Target, a bacterial HicA-family addiction module toxin: MKYGELTKKLRRLGIEFRRQARGSHEIWWDPKRKLYTVIPNHPGKEIKRKTLAGILRDFGLKEDDLGRL

Starting binder, a nanobody (VHH): QVQLVESGGGVVQAGGSLRLSCAASGSVISTYDVAWYRQAPGNVRRLVAAIDRRDGSTNYEDSVRGRFTISRDNAENTVSLQMNSLKPEDTAIYYCNVNRFDDDTDYFFNSWGQGTQVTVSS

The two are predicted to dock like this:
């Protein structure tokens, strides 16, 4: 799953871009639940499986939750 | 690395009470925002109650305000949720959470417990 697909699905759950961090890292958050994660923005590259799992875990989500979006 | 272990879940009659506890190891919870979340089947986790790390202020979901009380014990490194006047709609898996985000340093941390089931029967 690439950055664009992941962030599009996260926005459907009310998760928003918060700001740019160091390098390619972006701060994303759920304002209703006050949960945060870091997402690497590498254009055209697949997000590493471990990184994707961590992002989803930070929001208490599983890949099945993304498949419904 | 912080490990969180919830306990105190179970089956209780409507109108009853339960006290959930979350024991933390590997770090001091006073440095984090602490919270309880819950997840009913087919739903995402939703905030139940939280304590702000800086001023100790509490926040509650509207449906639990006045019935649930979040507290922390920094000496025992635990966070608790006292749940009174339980209703069938409170049935869920309850998760302990610690999190922190520092805008000025980009410090980020988030950890979840394994969850404890609470079932309220009528």
């Amino acid at each position: 799953m690439k950055y664009g697909e992941l962030t599009k699905k996260l926005r459907r759950l009310g998760i928003e871009f918060r700001r740019q961090a160091r390098g390619s890292h972006e701060i994303w958050w759920d304002p209703k639940r006050k949960l945060y994660t870091v997402i690497p923005n590498h254009p055209g590259k697949e997000i590493k499986r471990k990184t994707l799992a961590g992002i989803l875990r930070d929001f208490g989500l599983k890949e099945d939750d993304l498949g419904r979006l | 690395q912080v490990q969180l272990v919830e306990s105190g879940g179970g089956v209780v009659q409507a109108g009853g009470s339960l006290r959930l506890s979350c024991a933390a190891s590997g770090s001091v919870i006073s440095t984090y925002d602490v919270a309880w979340y819950r997840q009913a089947p087919g739903n995402v986790r939703r905030l139940v109650a939280a304590i702000d790390r800086r001023d100790g202020s509490t926040n509650y979901e509207d449906s639990v305000r006045g019935r649930f009380t979040i507290s922390r014990d920094n000496a025992e490194n635990t966070v608790s949720l006292q749940m009174n006047s339980l209703k069938p709609e409170d049935t869920a898996i309850y998760y302990c959470n610690v999190n922190r985000f520092d805008d000025d340093t980009d410090y980020f941390f988030n950890s979840w417990g394994q969850g404890t089931q609470v079932t309220v029967s009528s």

The site combines the target's strand residues Arg18, Arg19, Ala21, Arg22, Ile27 and Lys34 to Val38 with helical Arg57 to Phe59 and the neighboring loops. The nanobody meets it with CDR3 and framework residues including Tyr37, Arg45 and Trp112. Numbering is sequential along each chain, not an antibody scheme. All structures and binding effects here are computed, and none has been tested experimentally.

The first design puts glutamine in place of Asn99, a CDR3 residue that only grazes the target's Lys34 and Leu35. Here the mutation raises predicted binding. Gln99 hydrogen bonds to the Lys34 backbone and rests against Leu35, probably because the extra methylene brings its amide within reach of the strand. This design becomes the current lead.

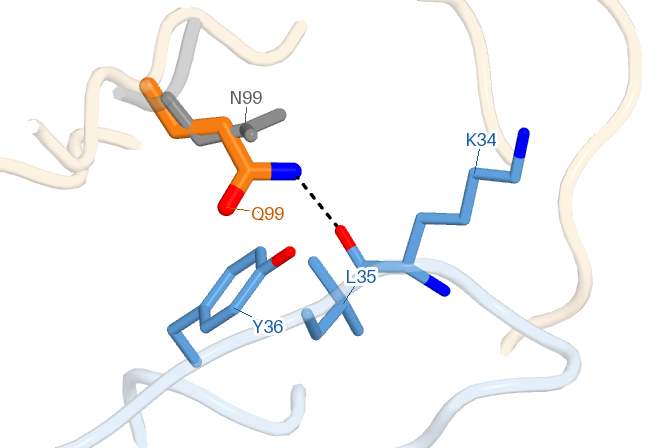
Glutamine in place of Asn99 near target Lys34, Leu35 and Tyr36, with the old side chain gray, the new one orange and the target blue. Dashes in these pictures mark polar contacts in a single prediction; the text goes by what most predictions agree on, which may be fewer bonds.

Next comes glycine in place of that Gln99, with its hold on the target's Lys34 and Leu35. Against the current lead, modeled binding is far weaker, and no reliable pose emerges. Glycine has no side chain to reach the strand and may also loosen CDR3. Gln99 stays.

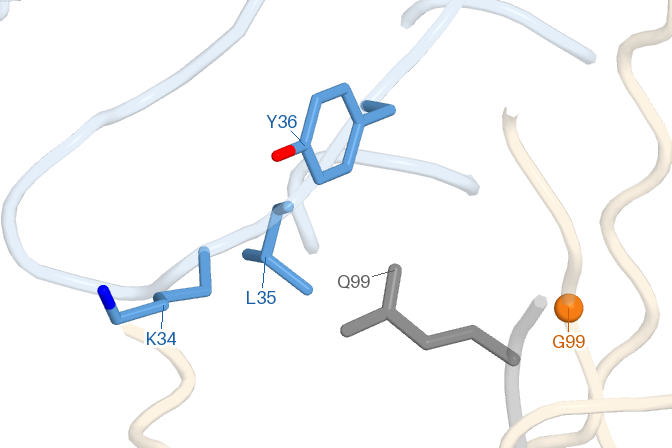
Glycine in place of Gln99, with target Lys34, Leu35 and Tyr36.

In CDR3, Asn110 lies against the target's Asp58 and hydrogen bonds to its backbone. Aspartate in place of Asn110 greatly decreases predicted affinity and leaves the pose uncertain. The shape is nearly the same, but aspartate cannot donate a hydrogen bond and would bring negative charge next to Asp58, either of which could be responsible. Asn110 is kept.

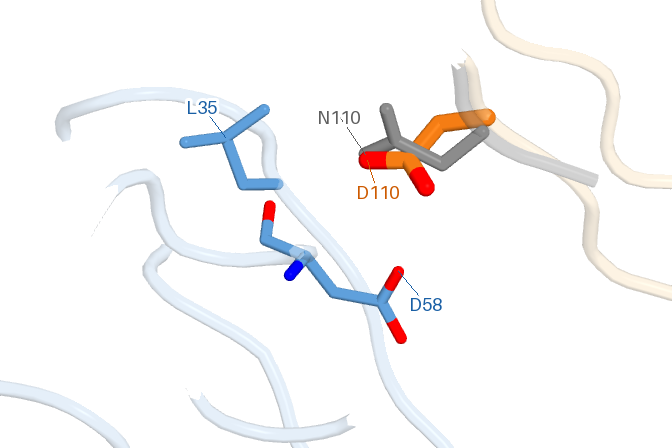
Aspartate in place of Asn110, laid onto the earlier design's pose, with target Leu35 and Asp58.

Another design combines asparagine in place of Asp106, arginine in place of Phe108 and isoleucine in place of Asn110, all in CDR3. Asp106 forms a salt bridge with the target's Arg19 and touches Ala21, Phe108 covers the target's Tyr36, Thr37, Val38 and Asp58, and Asn110 bonds to the Asp58 backbone. Here the mutations sharply lower predicted binding, with no dependable model of the complex. They remove a charge, an aromatic ring and an amide at once, so the blame cannot be assigned. None is kept.

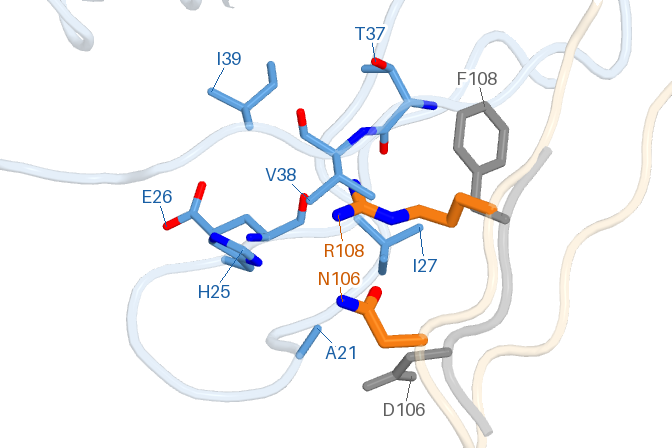
Arginine in place of Phe108 and asparagine in place of Asp106, laid onto the earlier design's pose, with target residues including Ala21, Ile27, Thr37 and Val38.

Now take histidine in place of Phe101, a CDR3 residue that sits against the target's Ile27 and Tyr36. Compared with the current lead, computed binding is much weaker. His101 still touches Tyr36 and hydrogen bonds to it, but loses Ile27. The binder's framework picks up contacts, while Gln99 loses target Leu35, Asp103 its bond to the target's Arg19 backbone, and Phe108 target Asp58. A polar ring probably suits this greasy patch poorly and shifts the fit, so it is discarded.

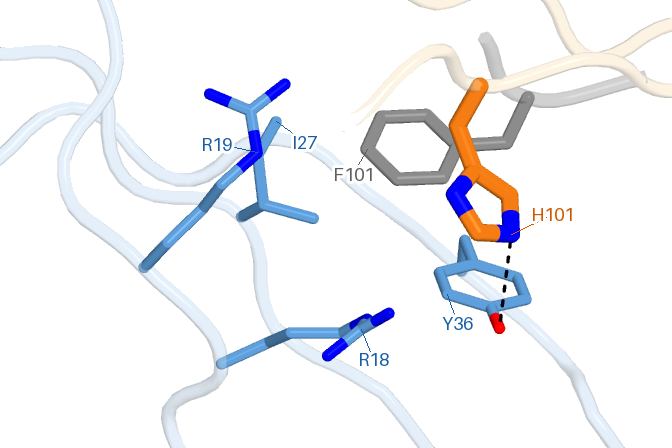
Histidine in place of Phe101, with target Arg18, Arg19, Ile27 and Tyr36.

Tyrosine in place of the binder's Asp106 changes the residue that pairs with target Arg19 and touches Ala21. This greatly decreases predicted affinity. Tyr106 lies against the same residues, but the salt bridge is gone, suggesting that surface contact is no substitute for the charge here. The current lead stands.

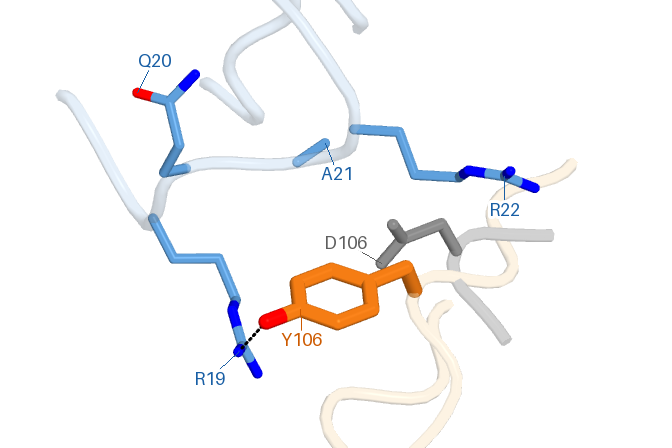
Tyrosine in place of Asp106, with target Arg19, Gln20, Ala21 and Arg22.

Asp102 in CDR3 only brushes the target's Arg19, and the next design has arginine in its place. Here the mutation lowers predicted binding drastically, and the binder has no settled placement. So faint a contact does not explain this, though the charge reversal may weaken attraction to the target's arginines or disturb the loop. Asp102 stays.

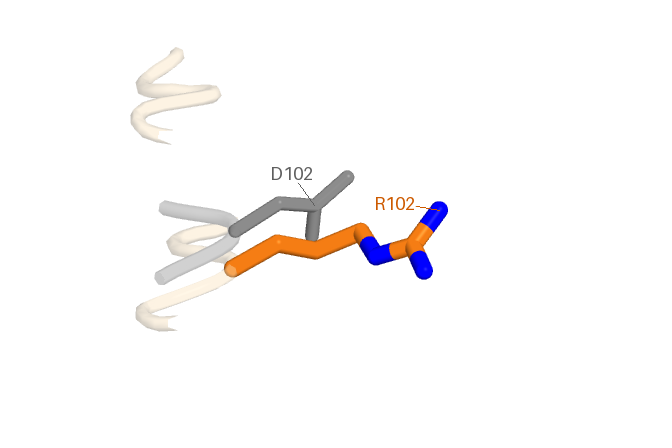
Arginine in place of Asp102, with no target residue near enough to be drawn.

The following design has glutamine in place of Asn59, tyrosine in place of Asp103 and isoleucine in place of Phe108. Asn59, in CDR2, skims the target's Lys34. Asp103, in CDR3, forms salt bridges with the target's Arg18 and Arg19 and a backbone hydrogen bond to Arg19, while Phe108 covers target Tyr36 to Val38 and Asp58. Against the current lead, predicted binding is about equivalent. Gln59 remains marginal, Tyr103 keeps the backbone bond and leans on Arg19 without any salt bridge, and Ile108 exchanges Asp58 for target Ile27. Each mutation may be tolerated, or gains may cancel losses. The current lead is unchanged.

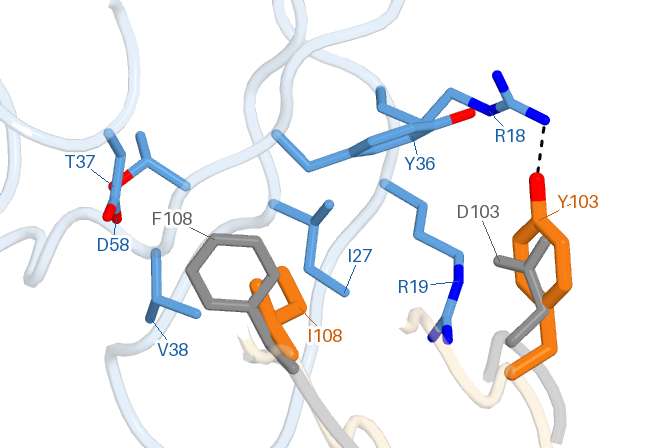
Isoleucine in place of Phe108 and tyrosine in place of Asp103, with target Arg18, Arg19, Ile27, Tyr36 to Val38 and Asp58.

Back at the binder's Asp106, partner of target Arg19 and Ala21, tryptophan takes the place of the acid. The change greatly decreases expected affinity and yields no trustworthy pose. As with tyrosine, a bulky neutral ring replaces a small charged group, so lost charge pairing is a likely cause, perhaps along with crowding. Asp106 is retained.

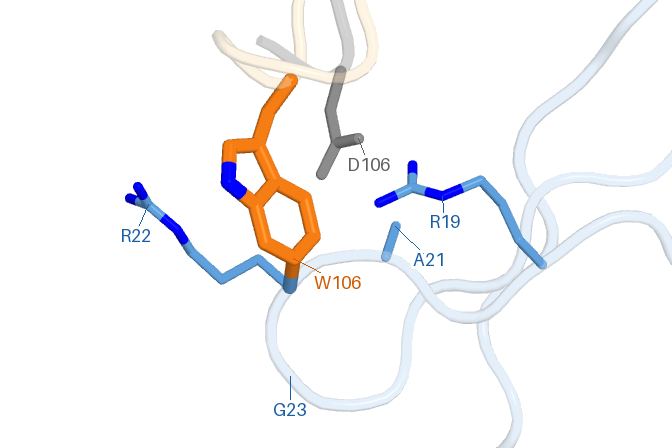
Tryptophan in place of Asp106, with target Arg19, Ala21, Arg22 and Gly23.

Then comes tryptophan in place of Asn110, the binder's link to the target's Asp58 backbone. Here the mutation steeply lowers predicted binding, and the complex cannot be modeled with confidence. Together with the aspartate result, this suggests that the position needs a compact, neutral hydrogen bond donor. Asn110 stays.

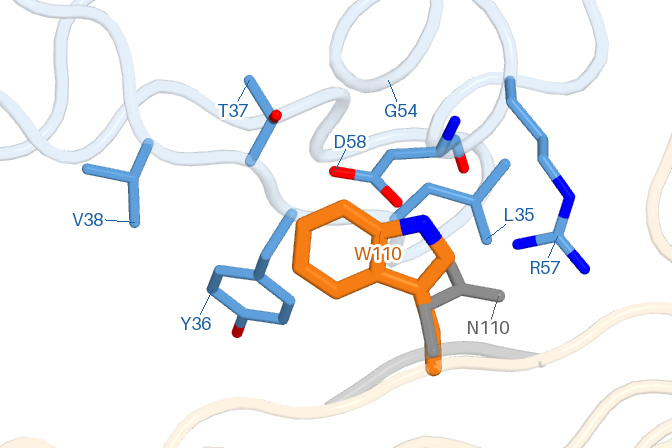
Tryptophan in place of Asn110, laid onto the earlier design's pose, with target residues including Leu35, Tyr36, Arg57 and Asp58.

Proline in place of Phe108 alters the binder's cover over target Tyr36, Thr37, Val38 and Asp58. Relative to the current lead, modeled binding is weaker. Pro108 touches the same target residues as isoleucine did, including Ile27 but not Asp58. Nearby, the binder's Thr105 gains a backbone hydrogen bond to target Arg19, and Asp103 loses its salt bridge to that arginine. Proline's rigid backbone may be reshaping the loop, and the mutation is dropped.

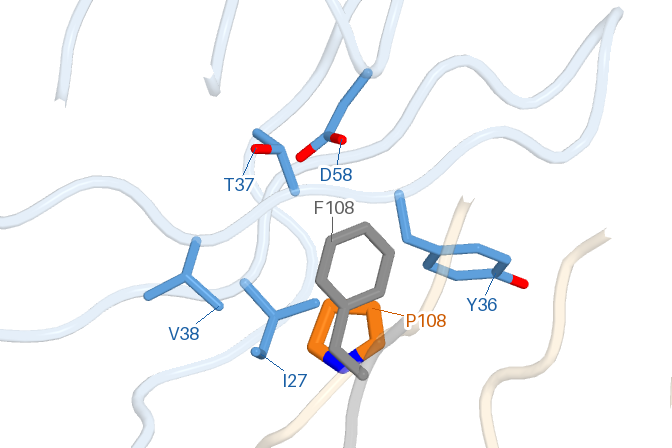
Proline in place of Phe108, with target Ile27, Tyr36, Thr37, Val38 and Asp58.

The binder's Asp103 pairs with target Arg18 and Arg19 and makes a backbone hydrogen bond to Arg19. Glutamate in place of Asp103 increases predicted affinity. Glu103 makes the same contacts, so they alone do not explain the gain, though the longer side chain may meet the arginines with less strain. This design, carrying Gln99 and Glu103, is now the current lead.

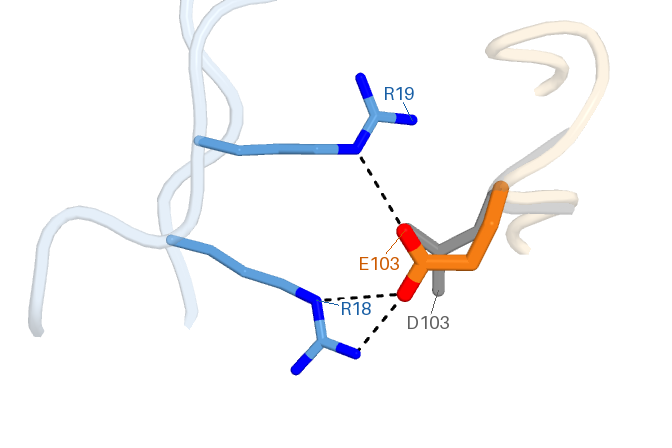
Glutamate in place of Asp103, with target Arg18 and Arg19.

Next is phenylalanine in place of Asn97, a CDR3 residue in slight contact with the target's Leu35. Here the mutation keeps predicted binding roughly steady. Phe97 settles against Leu35, but the binder's Gln99 moves from Leu35 to target Tyr36, and Asn110 shifts its hydrogen bond from the backbone of target Asp58 to the side chain, lying less snugly against it. The new contact seems to displace existing ones, and it is not carried forward.

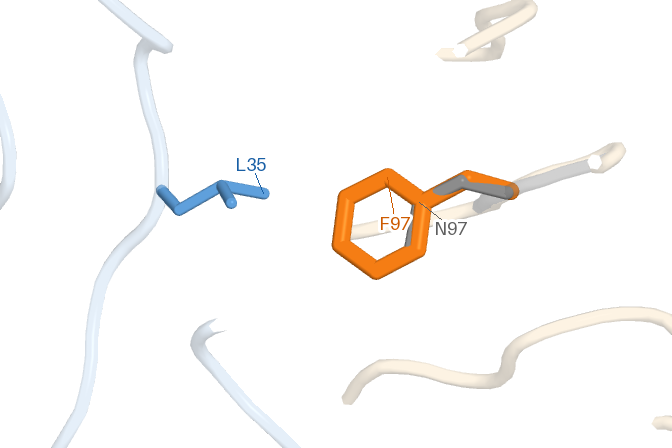
Phenylalanine in place of Asn97, with target Leu35.

Ser111 in CDR3 has no lasting contact with the target, and this design puts aspartate in its place. Against the current lead, computed binding is far weaker. Asp111 forms a salt bridge with the target's Arg57, while Gln99 loses a hydrogen bond that it makes to the target's Tyr36 backbone in the current lead. The new pairing may pull CDR3 out of position, or the acid may sit badly near target Asp58. The mutation is set aside.

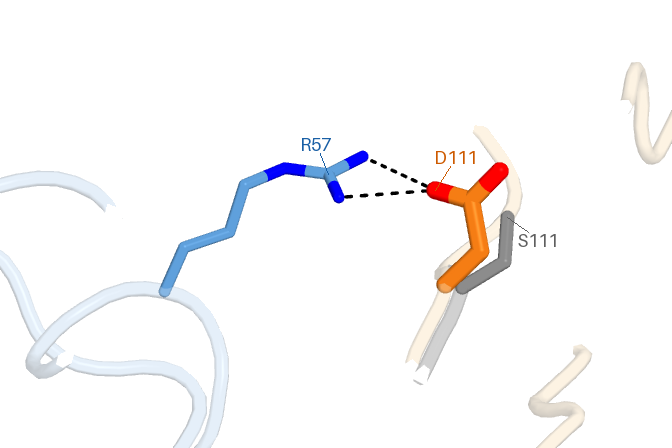
Aspartate in place of Ser111, with target Arg57.

Lysine in place of Phe108 again changes the binder residue lying over target Tyr36 to Val38 and Asp58. It decreases predicted affinity. Lys108 gains a salt bridge with Asp58 and keeps Tyr36 and Thr37, but leaves Val38. The binder's Gln99 also loses target Leu35 and the Tyr36 backbone bond, and Asp106 loses target Ala21. The charge pair apparently does not repay the lost nonpolar contact and disturbed neighbors, so the current lead holds.

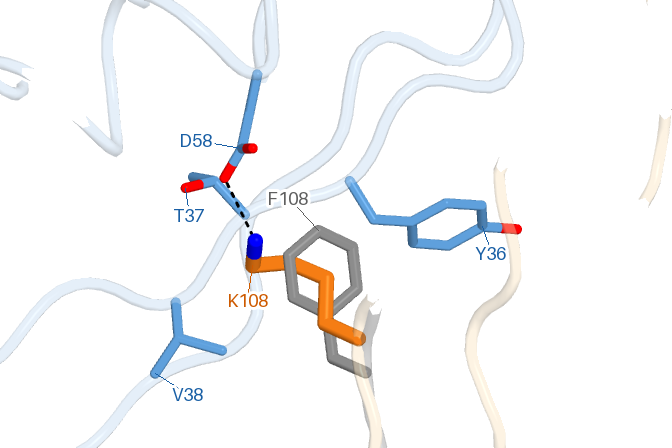
Lysine in place of Phe108, with target Tyr36, Thr37, Val38 and Asp58.

Another combination has leucine in place of Phe101, leucine in place of Phe108 and lysine in place of Ser111. Phe101 touches target Ile27 and Tyr36, Phe108 touches target Tyr36 to Val38 and Asp58, and Ser111 has no steady partner. Here the mutations raise predicted binding. Leu101 keeps the same partners, Leu108 keeps all but Asp58, and Lys111 makes no persistent contact. The leucines may fit more comfortably, or lysine may help the loop indirectly, but the contacts do not explain the gain and no single mutation can be credited. The design becomes the current lead.

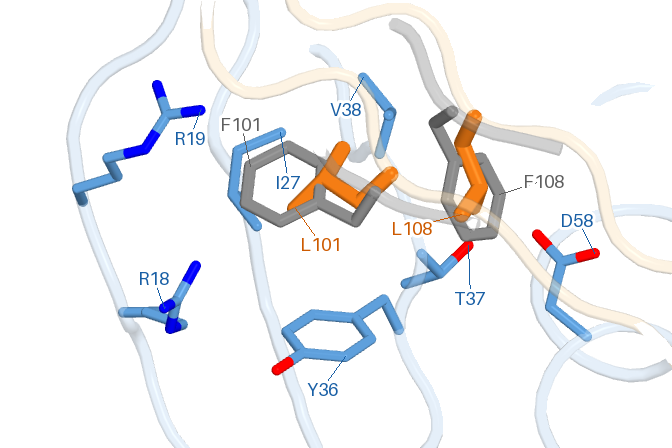
Leucine in place of both Phe108 and Phe101, with target Arg18, Arg19, Ile27, Tyr36 to Val38 and Asp58.

Glutamine in place of the binder's Asn59, which skims target Lys34, is then tried alone. Compared with the current lead, predicted binding is essentially equivalent. Gln59 hardly reaches Lys34 either, so the extra length seems to add nothing, and Asn59 stays.

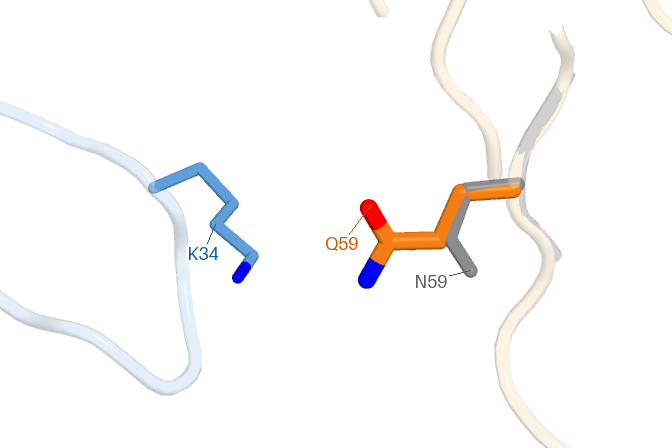
Glutamine in place of Asn59, with target Lys34.

The best design overall carries Gln99, Leu101, Glu103, Leu108 and Lys111. It is predicted to bind far better than the starting nanobody, and its interface is modeled with confidence.

Final sequence: QVQLVESGGGVVQAGGSLRLSCAASGSVISTYDVAWYRQAPGNVRRLVAAIDRRDGSTNYEDSVRGRFTISRDNAENTVSLQMNSLKPEDTAIYYCNVQRLDEDTDYLFNKWGQGTQVTVSS

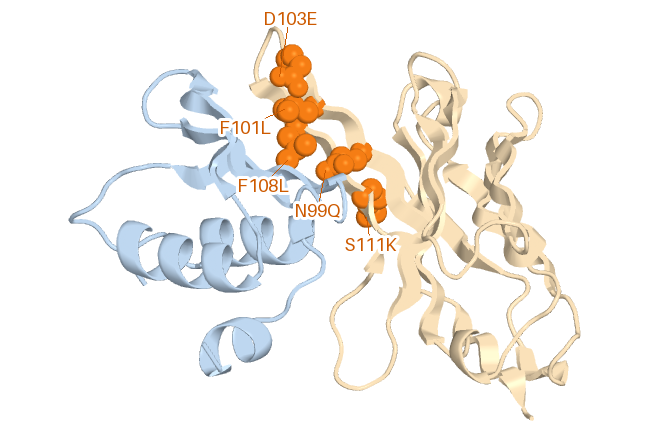
The whole final complex, with the target pale blue, the binder pale orange and side chains that differ from the start as orange spheres.

For this target, the predictions favor a CDR3 that is acidic toward the arginines and nonpolar over the adjoining strands. Aspartate at binder position 106 and glutamate at 103 serve target Arg19 and Arg18, although 103 tolerates tyrosine alongside other mutations. Positions 101 and 108 want hydrophobic side chains over target Ile27 and Tyr36 to Val38, and leucines suffice. Neutral amides suit the target's backbone: glutamine at 99 for Lys34 and Tyr36, and asparagine at 110 for Asp58. Framework Tyr37, Val44, Arg45 and Trp112, never varied here, complete the interface around target Arg33, Leu35, Arg57, Gly60 and Leu61.

The predictions argue against glycine at binder position 99, histidine at 101, arginine at 102, aromatic rings at 106, proline or lysine at 108, aspartate or tryptophan at 110, and aspartate at 111. They also caution against chasing salt bridges to the target's Arg57 or Asp58, since the designs that gain them lose contacts elsewhere and are expected to bind less well.